# Tuning a minibinder against an arginine repressor

The target is an arginine repressor from a Planctomycetota bacterium, a member of a family that regulates the genes of arginine metabolism.

Target sequence: MSGRVRRQQVIAEILSRRPVASQEDLRACLHDRGIGVTQATLSRDLREIGALKTMRGYQLPSENGAGALGGTNGTPKPSPLSRALAGFVTSVEPAGNIIVLHTGPGHAQLVALEIDRAGMSGVVGCLAGDDTVFLAVTAIPRAREITREMRRMAELIDPSGAPR

The binder is a 90-residue miniprotein, and its starting sequence is: MSALEEVVRRLEEELGIRVELLSVRYGRRYANMTFRAEEDGVPVILKLELRKGDPGEPWERFIRAMQKHGEALVGFIAYLIRRKLRRARR

The two are predicted to dock like this:
Amino acid sequence: MSGRVRRQQVIAEILSRRPVASQEDLRACLHDRGIGVTQATLSRDLREIGALKTMRGYQLPSENGAGALGGTNGTPKPSPLSRALAGFVTSVEPAGNIIVLHTGPGHAQLVALEIDRAGMSGVVGCLAGDDTVFLAVTAIPRAREITREMRRMAELIDPSGAPR
Amino acid sequence: MSALEEVVRRLEEELGIRVELLSVRYGRRYANMTFRAEEDGVPVILKLELRKGDPGEPWERFIRAMQKHGEALVGFIAYLIRRKLRRARR
């Protein structure tokens, strides 16, 4: 995956949570995530993903998308959790009331953050390493429900019925 | 004994090796923890992020609750340490 595409996905993720007051603040957010970028590059990235400068700062338009996060015509935007699961999660496995997600190196903390922000009922908490996320769930039936939902969002549905 | 000290004790029992908690930094929603384990002179470092579902819950109570749900915390940390040790010895 090219560095530009990955960088723009991170920018879009940051802006999907809250407006950011300035490009300087956004560069700081990227720096905190290990991404260095010049102002010129960031300005180009913001234009390419369709970000707008408003009175509340930079944010993504809610309807008409032109960037990497903008949906195509007539397609609802996936949630930040759905994007993280589809983009980074390679497996979701239940073990009783525990759910183990594998992500590949370096992505577990982003996935865990999105799970936390989604506020799923029945999730006690989670633990993120480098490439693995571990969810503790209050009850086994609830863990099965969450597993099914996460597999669907990650496009890891039943091998006999491969996701579209 | 704090909840994390108990976690370290349980890890040493399960793994049969020395385990040390090098640092923990508690925030409101998450904690960053760094463990060191060593087997046969081969050290590994494991960095973890632990997140509470309820940010208002005290950390001691939350960590004990995580252990209650299927021994989740010790079991998972031990699994990750074993993986790092296997990779370090190849």

The site is an exposed strand of the target, V124 to A128, and its surroundings. On one side lies a helix carrying Q109, A112, L113 and D116. On the other are the hydrophobic I98, F134 and A136, with D131 in a nearby loop. The binder's third strand pairs with the target strand through backbone hydrogen bonds, while its second and third helices cover the hydrophobic surface. Residues numbered above 90 always belong to the target, and the rest are the binder's unless stated otherwise.

All structures and changes in binding described here are computed predictions, and none has been checked by experiment. Each step is compared with the working design, the best one found up to that point.

1. E49D shortens an acidic side chain in the binder's third strand, where E49 rests against Q109 and makes a backbone hydrogen bond with A128. The substitution is predicted to be deleterious and is dropped. D49 keeps both contacts and adds a hydrogen bond to Q109, but nearby R51 loses its packing and salt bridge with D116. The new bond probably does not make up for that loss.

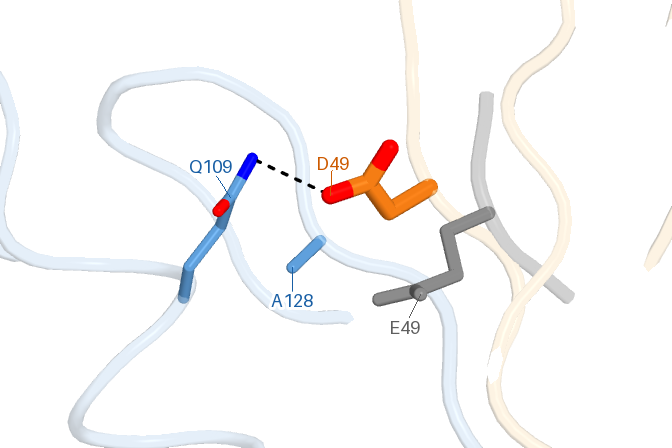
E49D beside target Q109 and A128, with the old side chain in gray, the new one in orange and target residues in blue. Here and below, any dashes link polar atoms that lie close in one sampled model; the text counts only contacts that most of the models share.

2. E49K reverses the charge of the same glutamate, next to Q109 and A128. This is also predicted to be deleterious, so E49 stays. Lysine preserves the local contacts, yet the R51 salt bridge to D116 disappears again, and L73 comes off L127. Since an acid and a base both disturb that bridge, charge alone is an unlikely explanation. Glutamate may simply support the best arrangement of this strand.

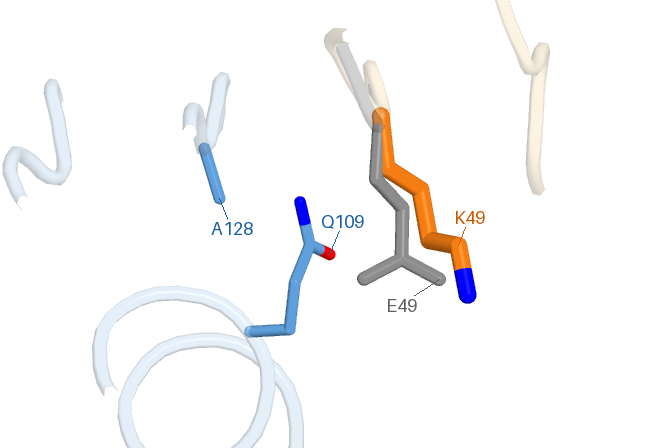
E49K with target Q109 and A128.

3. R83E reverses a charge in the third helix, where R83 forms a salt bridge with D131 and a hydrogen bond to T132. The change is predicted to be neutral and is not adopted. E83 finds no lasting partner, and L73 loses touch with L127. The arginine's contacts seem dispensable, perhaps because R87 still pairs with D131.

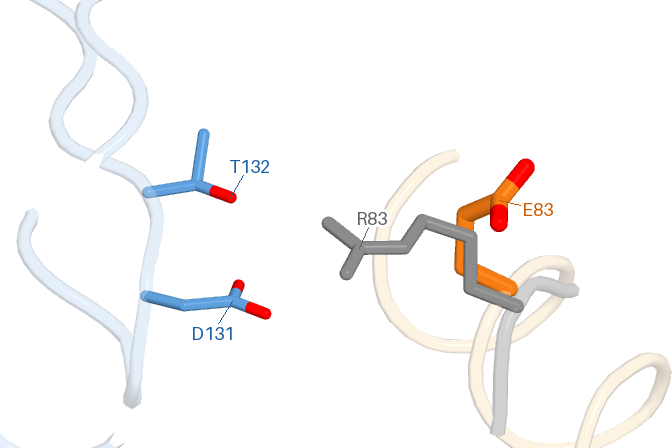
R83E with target D131 and T132.

4. F62Y adds a hydroxyl to a ring in the second helix that lies against V124 and G125. The effect is predicted to be strongly deleterious, and F62 is retained. The variant has no reliable modelled placement on the target, so its contacts cannot be read. Glycine lets a ring approach the backbone closely, and such a snug spot may have neither room nor a partner for a polar group.

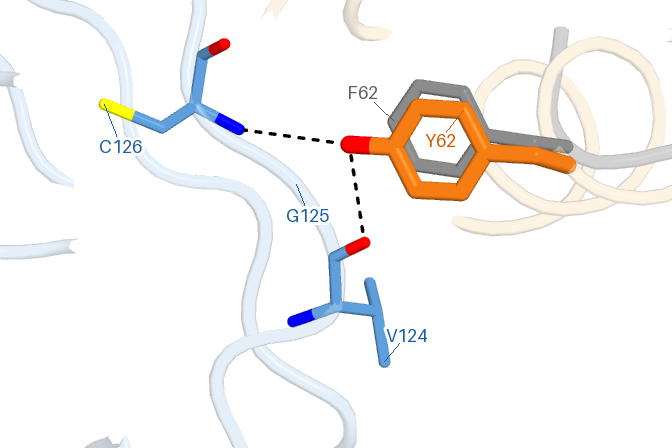
F62Y with target V124, G125 and C126.

5. A72G removes a methyl group from the loop before the third helix, where A72 touches I98 and F134. The substitution is predicted to be strongly beneficial, and the variant becomes the working design. G72 has no persistent target contact, but its surroundings shift. H69 gains a hydrogen bond to N97 and packs against A136, and L80 reaches T132, while M66 leaves G125 and L73 leaves L127. Glycine's small size or backbone freedom plausibly lets the loop settle more favorably.

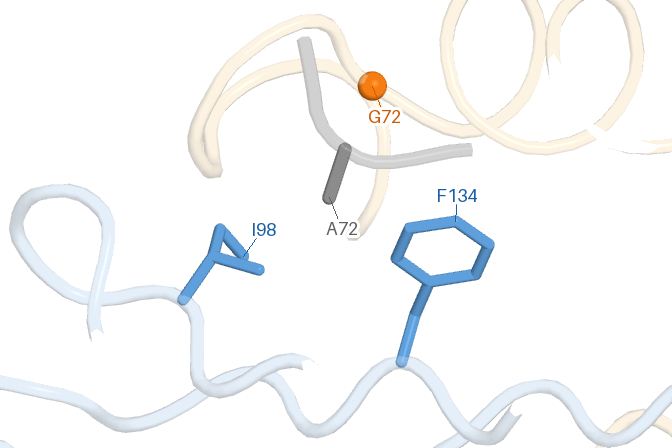
A72G with target I98 and F134.

6. H69F replaces the histidine in that loop, which now hydrogen bonds to N97 and sits against V124 and A136. It is predicted to be beneficial and is carried forward. F69 gives up the hydrogen bond but nestles among I98, V124, A136 and V137, and F76 gains contact with L127. This patch is largely hydrophobic, so a nonpolar ring probably suits it better than a polar one.

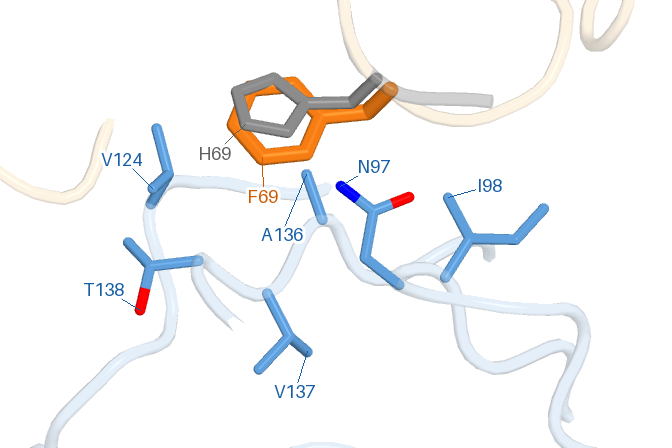
H69F with target N97, I98, V124, A136, V137 and T138, the old binder superimposed on the new pose.

7. F62R puts a long, charged side chain in place of the ring over V124 and G125. The result is predicted to be strongly deleterious, leaving the working design unchanged. R62 only grazes V124. Although L73 regains L127, R51 stops packing against C126 and G53 loses its backbone bond to V124. Together with step 4, this suggests that the spot tolerates polar groups poorly and that F62 helps hold the strand pairing in place.

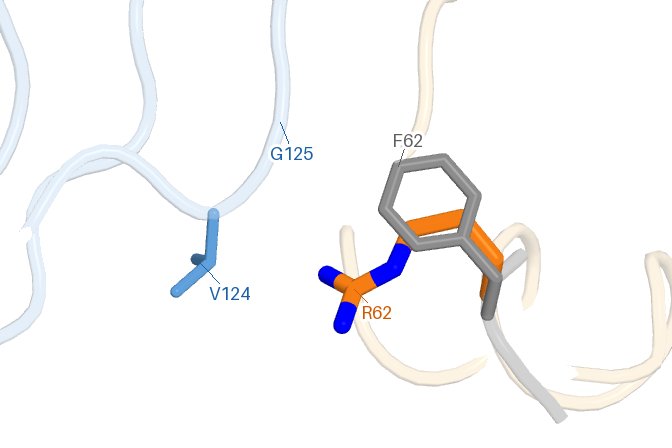
F62R with target V124 and G125.

8. Y30L/F69S/Y79L replaces three aromatic residues. Y30 only brushes the target's D32, F69 fills the patch around I98 and A136, and Y79 hydrogen bonds to H102 and leans on F134. The combination is predicted to be deleterious and is set aside. L30 has no stable contact, S69 scarcely reaches N97 and I98, and L79 hardly meets F134. Elsewhere, L73 picks up L127 as F76 loses it, and R83 bonds to T132. Lost packing at 69 and 79 is a likely cause, though the individual effects cannot be separated.

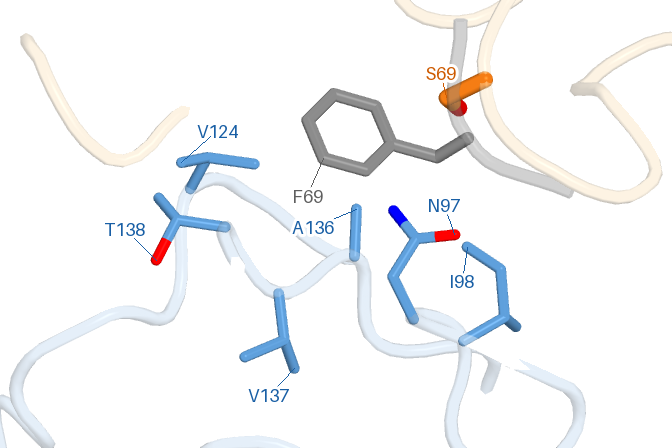
F69S with target N97, I98, V124, A136, V137 and T138.

9. R29M/L50K/R83E alters two arginines and a leucine. R29 pairs with D116, L50 packs against L127, and R83 pairs with D131. Together the substitutions are predicted to be strongly deleterious, and none is kept. No trustworthy bound arrangement emerges. R83E alone made little difference in an earlier background, so suspicion falls on the charge placed against L127 or the removal of R29's salt bridge, though neither is tested alone.

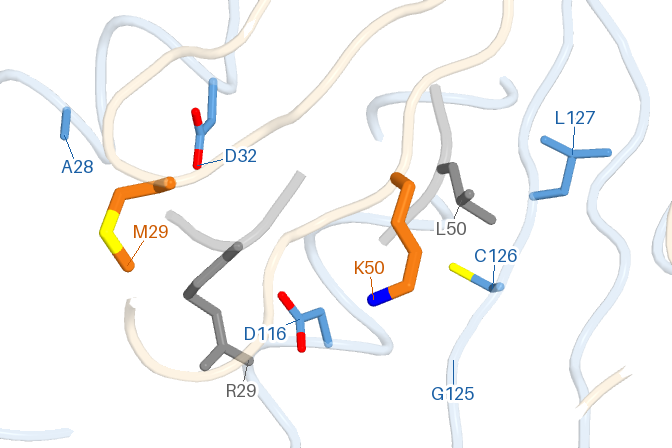
R29M/L50K laid onto the earlier design's pose, with target A28, D32, D116, G125, C126 and L127.

10. M1P changes the binder's first residue, which has no regular contact with the target. It is predicted to be neutral, and M1 remains. Proline stays clear of the target too. F76 loses L127 and Y79 loses its bond to H102, which hints that neither contact is essential.

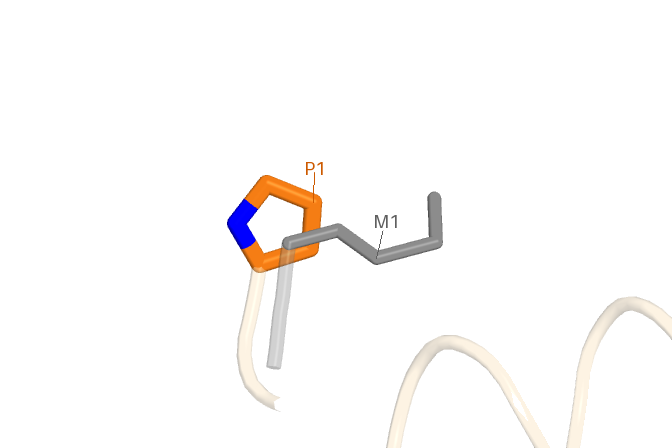
M1P, with no target residue close enough to be drawn.

11. G53A/G56E/F76H changes two loop glycines and a ring in the third helix. G53 makes a backbone bond with V124, G56 has no steady partner, and F76 lies against I98, L127 and F134. The set is predicted to be beneficial, and all three enter the working design. A53 keeps the backbone bond and adds packing against V124, E56 stays unengaged, and H76 holds I98 and F134 but not L127. New hydrogen bonds involving backbone join K47 to Q109 and G70 to N97, and M66 meets C126, while Y79 loses its bond to H102. A closer overall fit may explain the gain, but no single substitution can be credited.

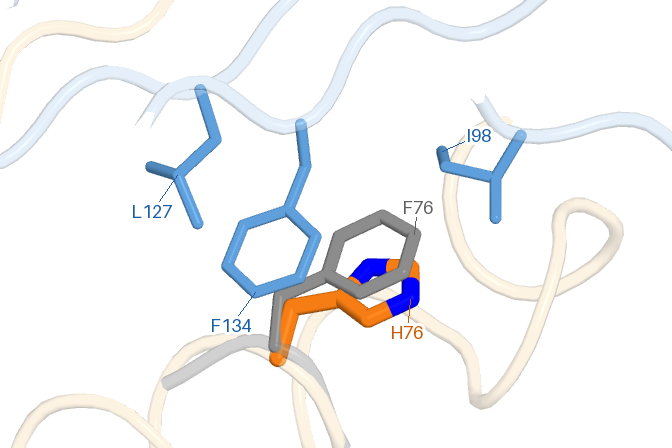
F76H with target I98, L127 and F134.

12. In L48I/K68L/I77A, the outgoing L48 packs against L127, K68 has a backbone hydrogen bond to N97, and I77 just skims L127. This variant is predicted to be strongly deleterious and is discarded. I48 still touches L127, but L68 and A77 have no lasting target contacts. K47 also loses its bond to Q109, and L80 comes away from L127. These changes do not fully explain so large an effect, and disturbed packing within the binder may contribute.

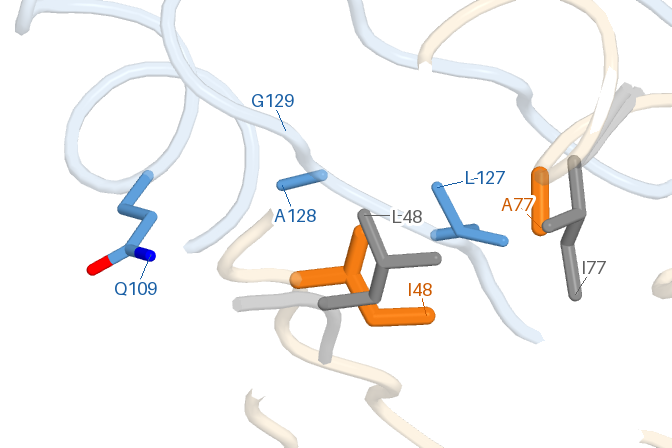
L48I/I77A with target Q109, L127, A128 and G129.

13. F69A trims away the ring that now contacts N97, I98, V124, A136 and V137. The substitution is predicted to be deleterious, so F69 stays. Alanine reaches only I98. Seen alongside the histidine and serine variants, this suggests that position 69 needs both bulk and nonpolar character.

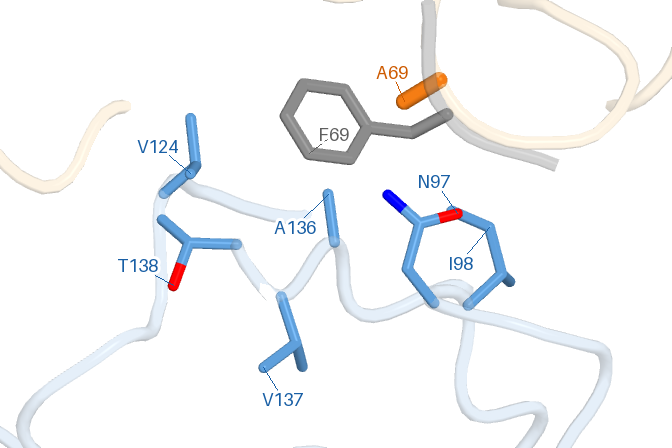
F69A with target N97, I98, V124, A136, V137 and T138.

14. F35Y/G70S/H76V spans a strand, a loop and a helix. F35 has no persistent target contact, G70 makes a backbone bond to N97, and H76 rests on I98 and F134. The trio is predicted to be deleterious and is not taken up. Y35 remains out of contact, S70 only grazes N97, and V76 keeps just F134. E71 gains I98, but K47 loses Q109, M66 loses C126 and L73 loses L127. The fit appears to loosen, with no way to assign that to one substitution.

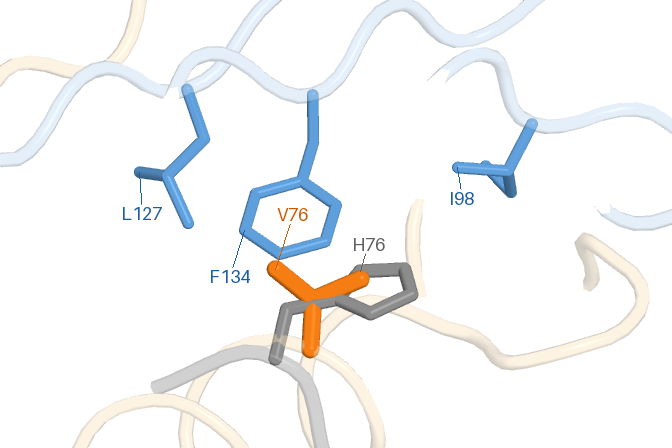
H76V with target I98, L127 and F134.

15. R51Y/F62Y/R83N replaces three interface residues. R51 lies along A112, L113, D116 and C126, with a salt bridge to D116 and a backbone bond to C126. F62 covers V124 and G125, and R83 pairs with D131. The outcome is predicted to be strongly deleterious, and the working design stands. The variant cannot be placed on the target with confidence. F62Y did the same alone in step 4 and could be sufficient here, so little can be concluded about the other two substitutions.

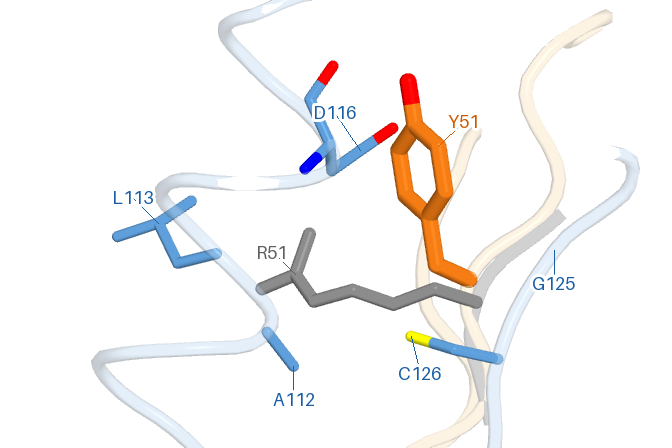
R51Y laid onto the earlier design's pose, with target A112, L113, D116, G125 and C126.

The best design overall comes from step 11 and carries G53A/G56E/H69F/A72G/F76H relative to the start. It is predicted to bind far better than the starting design, with a confidently modelled interface.

Final sequence: MSALEEVVRRLEEELGIRVELLSVRYGRRYANMTFRAEEDGVPVILKLELRKADPEEPWERFIRAMQKFGEGLVGHIAYLIRRKLRRARR

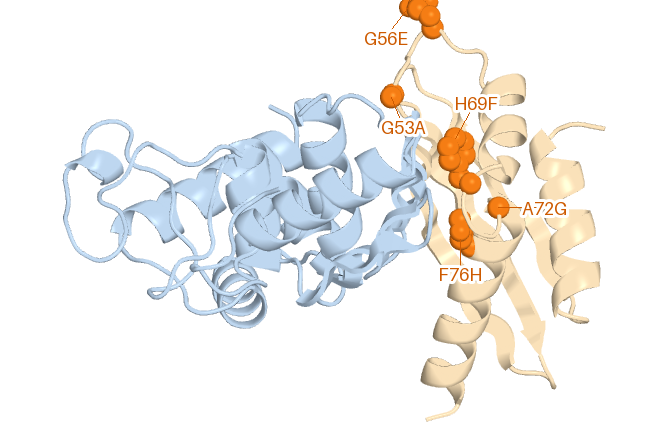
The final complex, with the target in pale blue, the binder in pale orange and side chains that differ from the start as orange spheres.

For this target, the predictions favor a binder that pairs its backbone with V124, C126 and A128 through positions 53, 51 and 49, then covers the neighboring hydrophobic surface. The clearest side-chain preferences are phenylalanine at 62 over V124 and G125, phenylalanine at 69 among I98, V124, A136 and V137, glycine at 72, and glutamate at 49.

The favored design also surrounds L127 with leucines at 48, 50, 73 and 80, and offers arginines at 29 and 51 to D116, although these are not tested individually. Alanine at 53, glutamate at 56 and histidine at 76 are supported only as a group. The salt bridge from R83 to D131 appears optional. The predictions argue against polar or charged groups at 62, small side chains at 69, aspartate or lysine at 49 and, more tentatively, a charge against L127.